Antibody substitutions against a Bacillales DUF1832 protein

The site on this DUF1832 domain-containing protein from Bacillales poses a mixed chemical problem. Leucines and valines lie among histidines, lysines and glutamates, across helices and a long loop, so an antibody Fv must cover hydrophobic surface without leaving buried polar groups unpaired.

Target sequence: MSNRRMNLSEEGKKILDLIVEILEVERPMAVKVALAKGISVSNGPVLETFSNSKNKWTIPDNIIKDKEYLLFKHLILNEVQKPLDEEHLHQHMLLFIEKGLHTLKHEYEGKTSLEDFRLSIL

Starting Fv: VH: QVQLQQSGAELSKPGASVKMSCKASGYTFTYHAMHWIKQRPGQGLEWIGYINPYNGNTEYNQNFKDKATLTADKSSSTAYMELSSLTSEDSAVYYCARGDFGLGYWGQGTTLTVSS VL: DIQLTQSPSSLAVSAGDNVTMSCKSSQSLLNDDYGINFLAWYQQKPGQSPKLLIYWAIIQYSGVPDRFTGSGSGTDFTLTISRVQVEDLAIYYCHQLLSSFTFGGGTKLEIK

Predicted structure:
């Protein structure tokens, strides 16, 4: 991950913390799960309505490293089907993380047990 | 692969109601908002509202909140719009469109004609 | 509501020309959290549904030719079509996705 600032919304951060608790993983893994989920559930870039938030949270620079970064970059470019510079790539990563978090929350709320939810994301 | 198939043309009388449909395929219906857009003949595009098919939440353009009602049926992957108390001003083509980073996928449109 | 004003309302050009058209917003479309302008451009050819050309003011949508480019930030946005072709005959709309999802009035492009 470059030193680009990716500011997660207040609602996105609340969901991230929920996912950390539910999956019993560290925050870096939860971010990567959300990113993978957001990419996998879209035929292209995805935005449900997002309003400006007052209490944003900056995703730490070191969460996605080297080979993971290359993997996610290729997945995003395949979805977008256009070349992206680093700034735009990080903007897409951020919005896919947001989409993934909201999707995971929706899936969690639709399950009757924690075991069912964990199985659905695997 | 993503397709939005809208219901056929409607001919209605003033004062009636009409309900038109937008059937989605090629993606998970509940993961994307569905928008509705009006276009009168020879005129521009006017946003009506959207529905979140996962939870049924809606947002409306204030000009349409007493005119349009948006619903969605998860089991059939179909969004619906009902227009009430029809007038000649409601004669238009109505589009559904899937919400992405823009409106990336549009239905073919449903033409509504309201004749006295 | 956010008002979008497009200009000119229409223009006619020769094939091969470069064309620009403007969309001005009554409020900034820049989302401070993401650093993204929530402005999209659409092409509507006669008798067809609109097609997305550009999102986030500057990103070309999948399948859109490179000759369509978006620029601008905040309140002032431009769509540029280089080497205009006969099939570019259409009305072009801007659309904001920050709140209330309003459309601009459109710019009609004709090819002489």

All structures and changes in binding here are computed, and none has been measured. Numbering runs sequentially along each chain. Antibody residues are marked heavy or light, and the rest belong to the target.

1. Light D32→T/Y34→W alters CDR-L1 of the starting Fv, where light D32 grazes N52 and light Y34 lies against L94, L95 and E98, hydrogen-bonding to the last. Predicted binding is greatly reduced. Tryptophan keeps the packing and reaches F50 and the N7 backbone, but the E98 bond disappears, suggesting that the tyrosine hydroxyl matters.

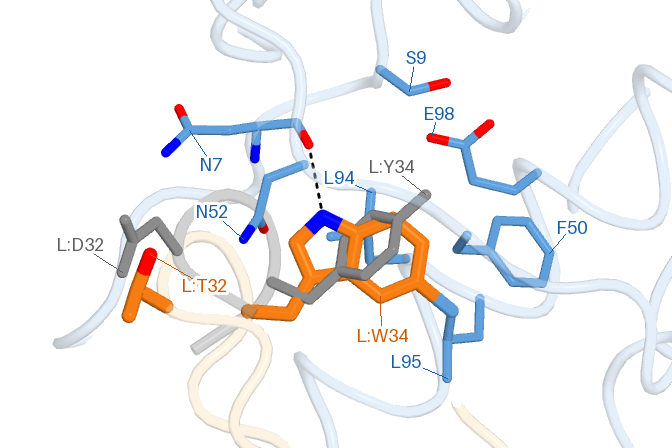
Light D32→T/Y34→W near N52, L94, L95 and E98, with old side chains gray, new ones orange and target residues blue. Here and below, any dashes link polar atoms that lie close in one sampled model; the text goes by what most predictions agree on, which may be fewer bonds.

2. Heavy Y31→H comes with light D33→E/Y55→L. The original residues hydrogen-bond to E107, the S53 backbone and H92, respectively. The combination is expected to hurt badly. The Fv cannot be placed reliably, so no particular contact can be blamed.

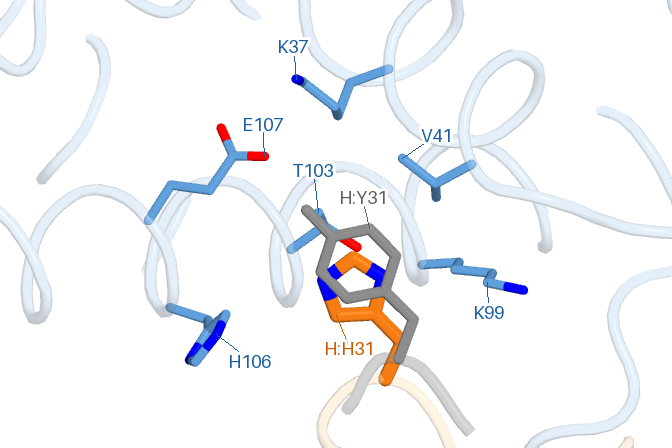
Heavy Y31→H beside V41, T103 and E107.

3. Heavy F101→V shrinks a CDR-H3 residue resting on P45, H92 and L95, while light Y55→W enlarges a framework partner of H92. Predicted binding falls sharply. No dependable structure emerges to show whether lost packing or added bulk is responsible.

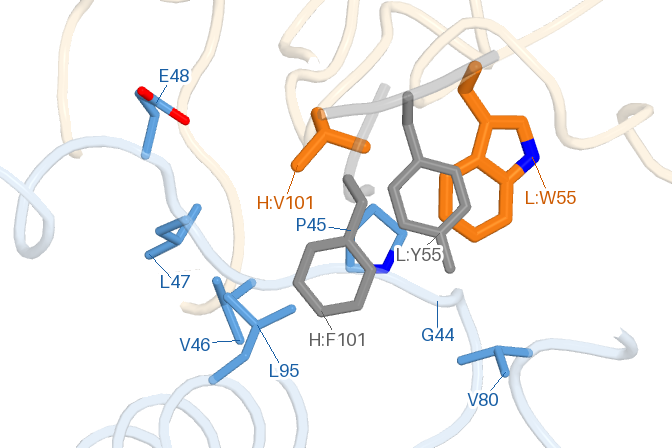
Heavy F101→V and light Y55→W near P45, V80 and L95.

4. Heavy Y31→R replaces a CDR-H1 ring that covers V41 and T103 and hydrogen-bonds to E107. Predicted binding is reduced. Arginine retains the packing and forms a salt bridge with E107, but approaches K37, where repulsion may outweigh the gain. Light-chain framework bonds to K82 also disappear.

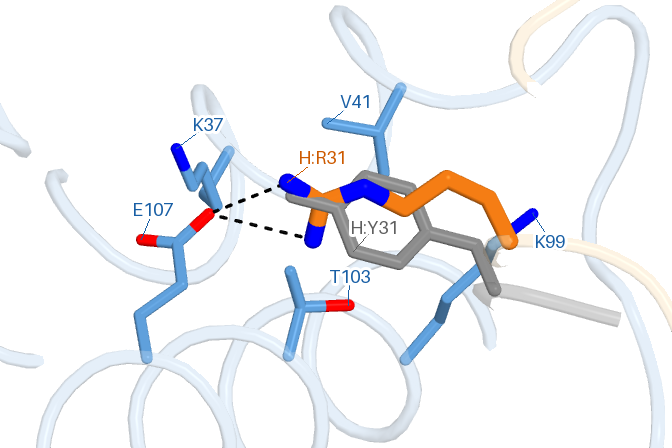
Heavy Y31→R among K37, V41, T103 and E107.

5. Heavy Y31→G/F101→L removes the rings lying on V41 and P45, and light Y61→R changes a marginal neighbour of K82. The result is a large predicted loss. Missing aromatic surface is a plausible cause, but the complex is too uncertain to tell.

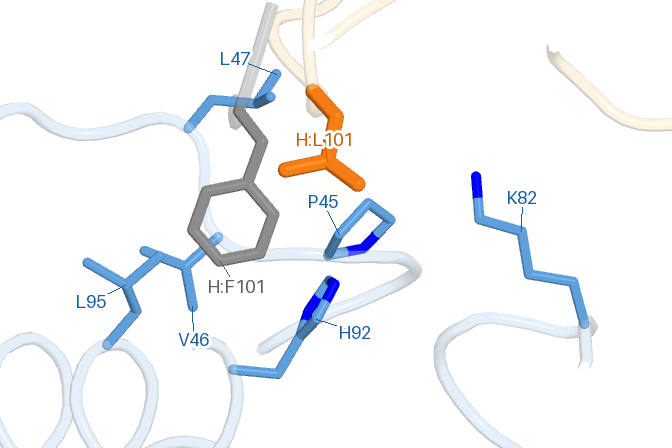
Heavy F101→L near P45, H92 and L95.

6. Heavy D100→G removes a CDR-H3 side chain that only brushes P45 and V46. Predicted binding is greatly reduced, and the Fv has no reliable placement. Such faint contacts do not explain this; glycine may loosen the loop.

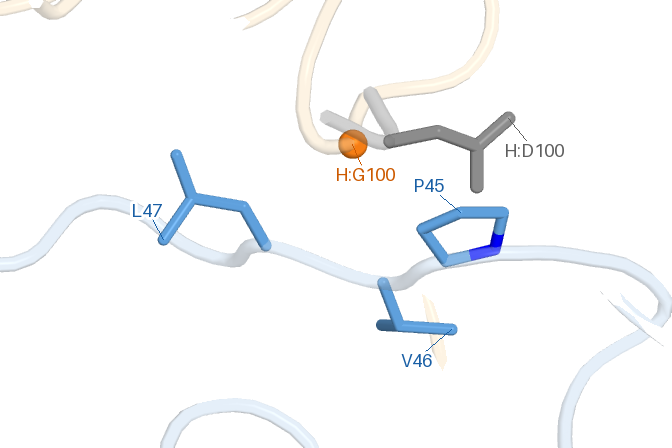
Heavy D100→G laid onto the earlier design's pose, beside P45, V46 and L47.

7. Heavy N52→R replaces a CDR-H2 hydrogen-bond partner of E48, and light D33→I replaces an aspartate that bonds to the S53 backbone and touches K56. Predicted binding is improved, making this the running best. Light I33 nestles against N7, L8, S9, S53, N55 and K56, and its backbone bonds to N7. The arginine scarcely reaches E48, so the isoleucine's packing seems the likelier contributor, though neither substitution is tested alone.

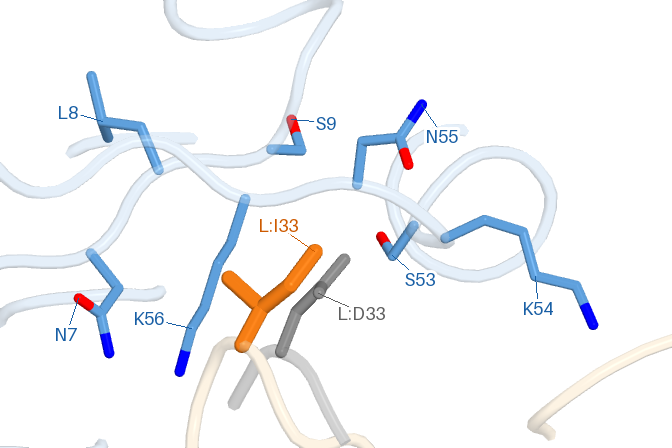
Light D33→I beside N7, L8, S9 and K56.

8. Heavy G99→R, at a position with no lasting target contact, joins light F38→K/I58→F, whose original residues touch F50 and H88. Predicted binding drops far below the running best. The structure is uncertain, though two new positive charges and extra bulk may be hard to accommodate.

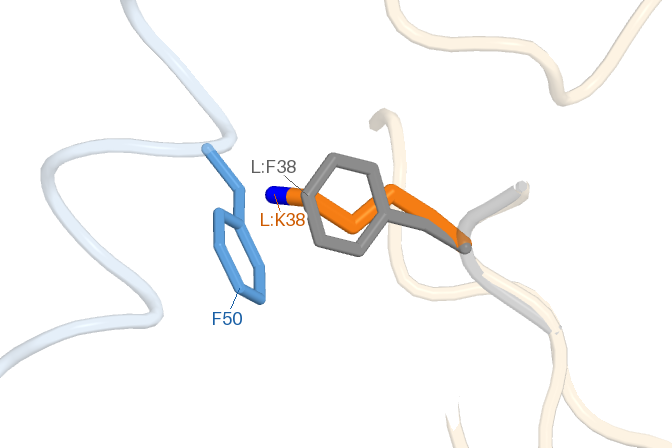
Light F38→K laid onto the earlier design's pose, beside F50.

9. Heavy R52→G removes the arginine skimming E48, and light L97→F enlarges a CDR-L3 contact with L47. Predicted binding is essentially unchanged, and neither substitution is kept. Phenylalanine still meets L47 while glycine holds no contact, which suggests that the arginine contributes little at this stage.

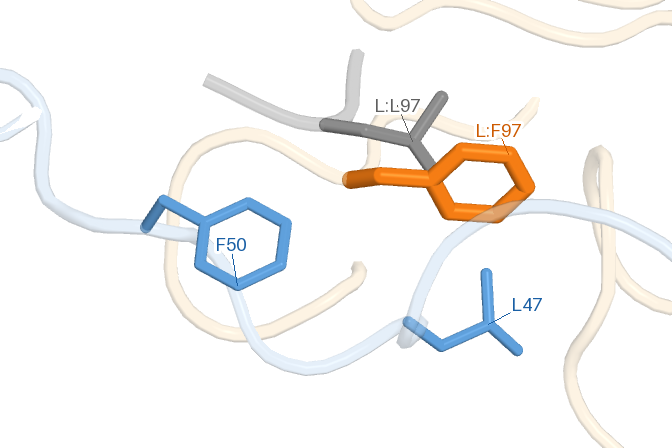
Light L97→F near L47 and F50.

10. Heavy H32→N/F101→Y accompanies light I59→L. The histidine brushes V41, S42 and N43, the phenylalanine now lies against V46, L95 and F96, and the isoleucine touches H88. Together they are expected to help, and all three enter the running best. Heavy N32 hydrogen-bonds to the side chain and backbone of N43, heavy R98 also bonds to N43, heavy Y101 moves onto G44 and P45, and light L59 stays on H88. A better fit to the target loop may explain the gain, but the credit cannot be divided.

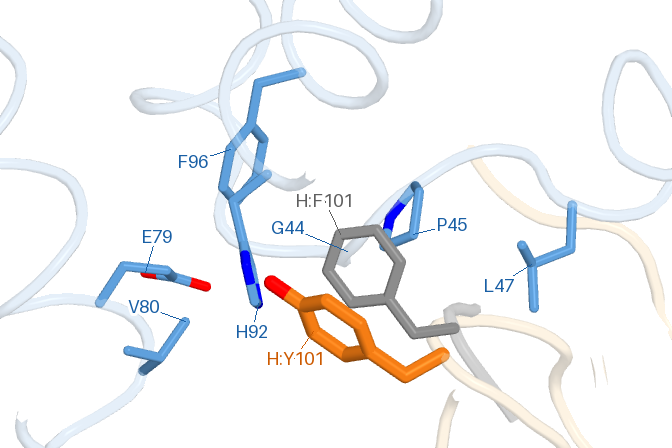
Heavy F101→Y near G44, P45 and F96.

11. Heavy N32→G deletes the amide bonded to N43. Predicted binding stays about level, and the running best keeps asparagine. Glycine makes no lasting contact, but heavy Y105 picks up N43 and heavy Y101 reaches K99. The asparagine's bonds therefore seem dispensable, or readily compensated.

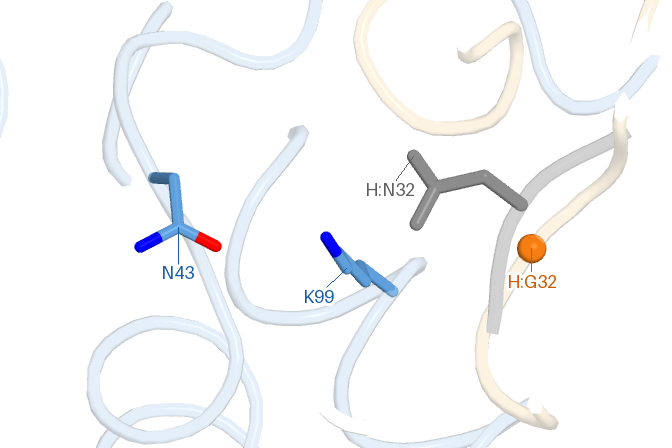
Heavy N32→G beside N43 and K99.

12. Heavy Y27→I changes a ring resting on N43, and light F38→Y adds a hydroxyl to one against L47 and L95. The pair reduces predicted binding. Isoleucine hardly reaches N43, heavy R98 loses its bond there, and the new tyrosine shifts to T49. Either a looser hold on N43 or lost leucine packing could account for it.

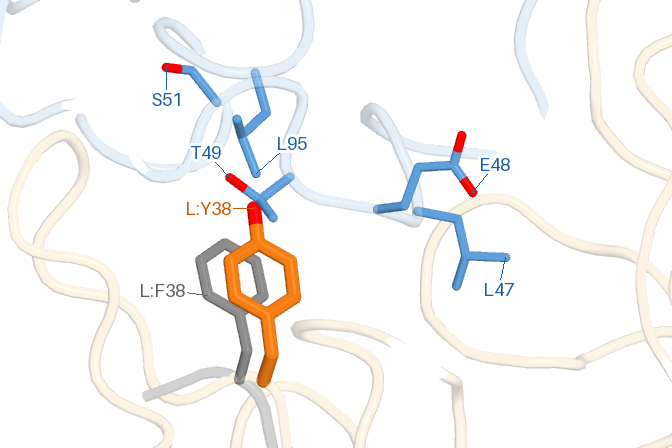
Light F38→Y near L47, T49 and L95.

13. Heavy Y54→M replaces a ring on H106, while light N31→D/F38→K alters a faint contact with F50 and the packing against L47 and L95. This design is expected to hurt. Methionine meets T103 and H106, aspartate finds no steady partner, and lysine hydrogen-bonds to T49. New polar bonds, here and around E48, apparently fail to repay the lost hydrophobic contact.

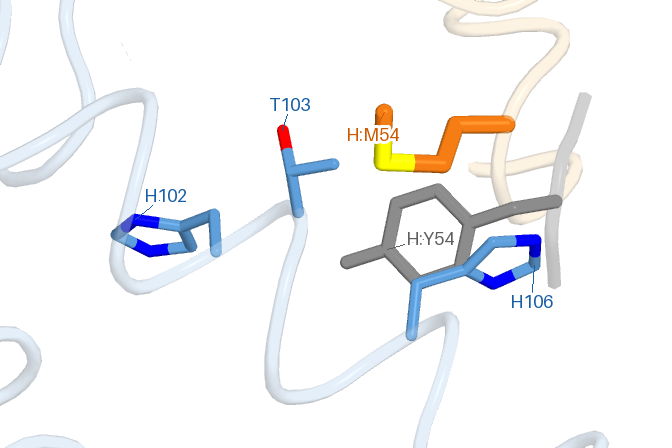
Heavy Y54→M beside H102, T103 and H106.

14. Light Y34→P/I58→V replaces the tyrosine spanning F50, L94, L95 and E98 and shortens a contact with H88. Predicted binding is much reduced. Proline keeps only L94, valine scarcely meets H88, and light I33 loses N7 and L8. As with tryptophan, the E98 bond is gone, and proline may also distort CDR-L1.

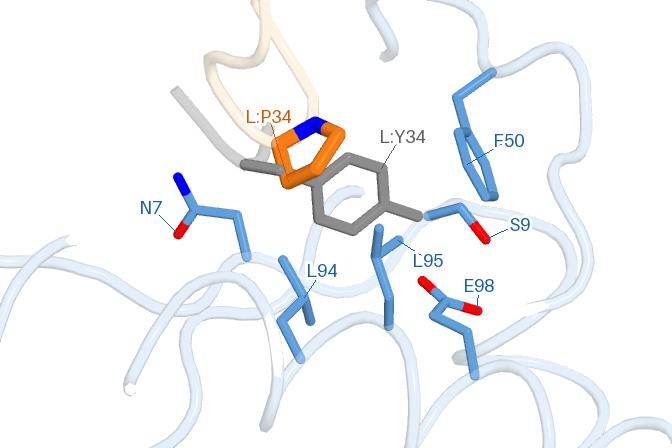
Light Y34→P near F50, L94, L95 and E98.

15. Heavy Y50→V and light Y55→D replace two tyrosines, the first hydrogen-bonded to the E48 backbone and the second to K82 and H92. A steep predicted loss follows, with no trustworthy structure. Both rings combine packing with hydrogen bonding, which the shorter replacements probably cannot reproduce.

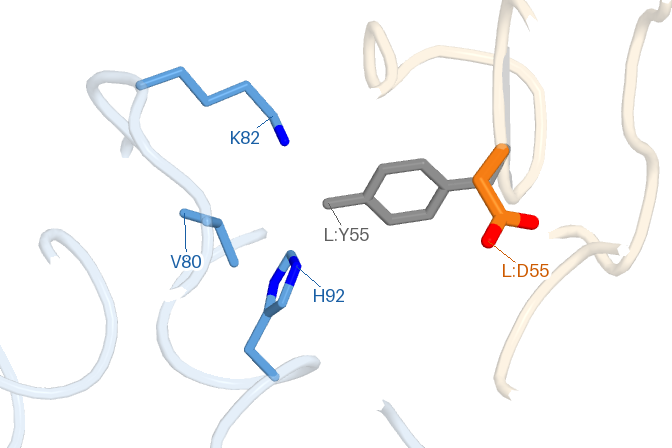
Light Y55→D laid onto the earlier design's pose, near V80, K82 and H92.

16. Heavy Y50→F/D100→S comes with light F38→N. The tyrosine bonds to the E48 backbone, the aspartate skims N43, G44, P45 and L47, and the phenylalanine covers L47 and L95. Predicted binding is reduced. Serine touches E48, but heavy F50 disengages and asparagine only grazes T49, pointing to the missing hydroxyl or the missing light-chain ring.

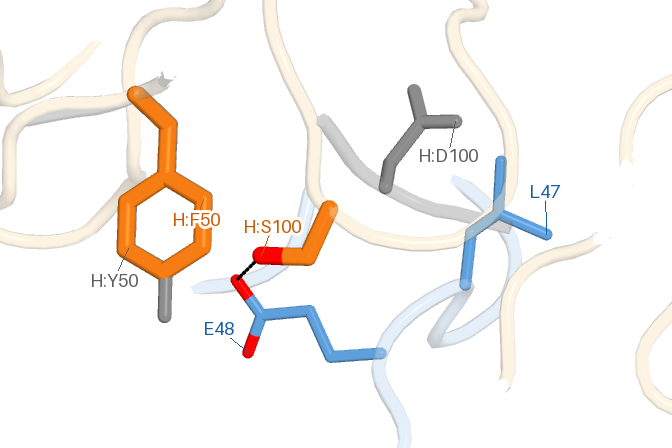
Heavy Y50→F/D100→S near L47 and E48, with the old binder laid onto the new pose.

17. Heavy N32→D turns the amide bonded to N43 into a carboxylate. Predicted binding improves, and this becomes the running best. Aspartate trades N43 for a salt bridge with K99. Since glycine gives up the same bonds without apparent cost, the new charge pair is the likely gain.

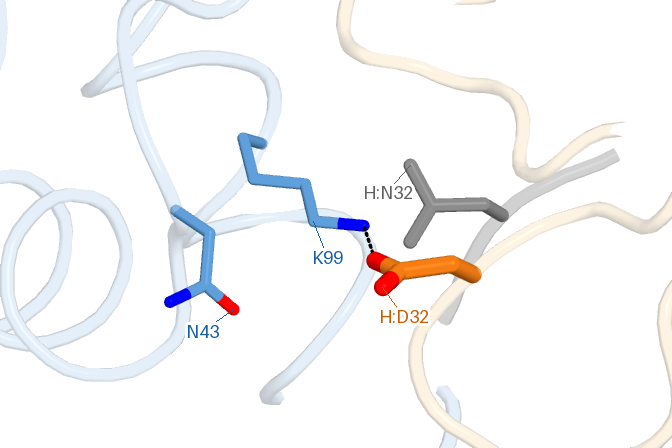
Heavy N32→D beside N43 and K99.

The best design overall is design 17, carrying heavy H32→D/N52→R/F101→Y and light D33→I/I59→L. Its predicted binding is greatly improved over the start, and its interface is modelled with confidence.

Final Fv: VH: QVQLQQSGAELSKPGASVKMSCKASGYTFTYDAMHWIKQRPGQGLEWIGYIRPYNGNTEYNQNFKDKATLTADKSSSTAYMELSSLTSEDSAVYYCARGDYGLGYWGQGTTLTVSS VL: DIQLTQSPSSLAVSAGDNVTMSCKSSQSLLNDIYGINFLAWYQQKPGQSPKLLIYWAILQYSGVPDRFTGSGSGTDFTLTISRVQVEDLAIYYCHQLLSSFTFGGGTKLEIK

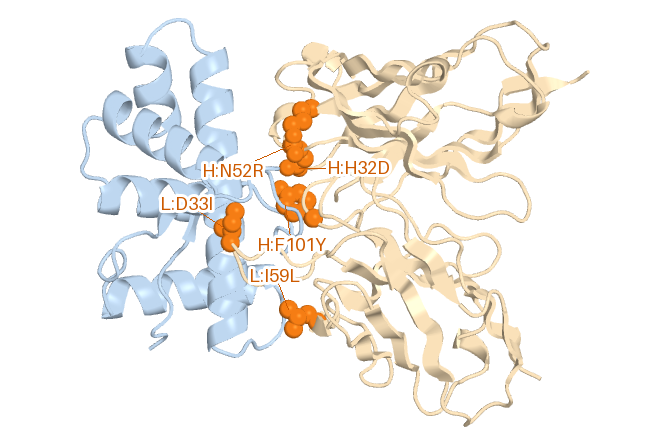
The final complex, with the target pale blue, the binder pale orange and side chains that differ from the start as orange spheres.

The predictions favor an acid at heavy 32, facing K99, the only gain traced to a single substitution. They also favor isoleucine at light 33 against N7, L8 and S9, and tyrosine at heavy 101 along the loop near V46, although both arrive with other changes. Heavy 52 and light 97 appear more tolerant.

Much of the modelled interface rests on aromatic rings: heavy Y31 by V41, T103 and E107, light Y34 by L94, L95 and E98, light Y55 at H92, and light F38 at L47. Every design replacing one of these is predicted to bind less well, though only heavy 31 is tested alone. The predictions argue against a positive charge near K37, glycine at heavy 100, and trading these rings for small or charged side chains.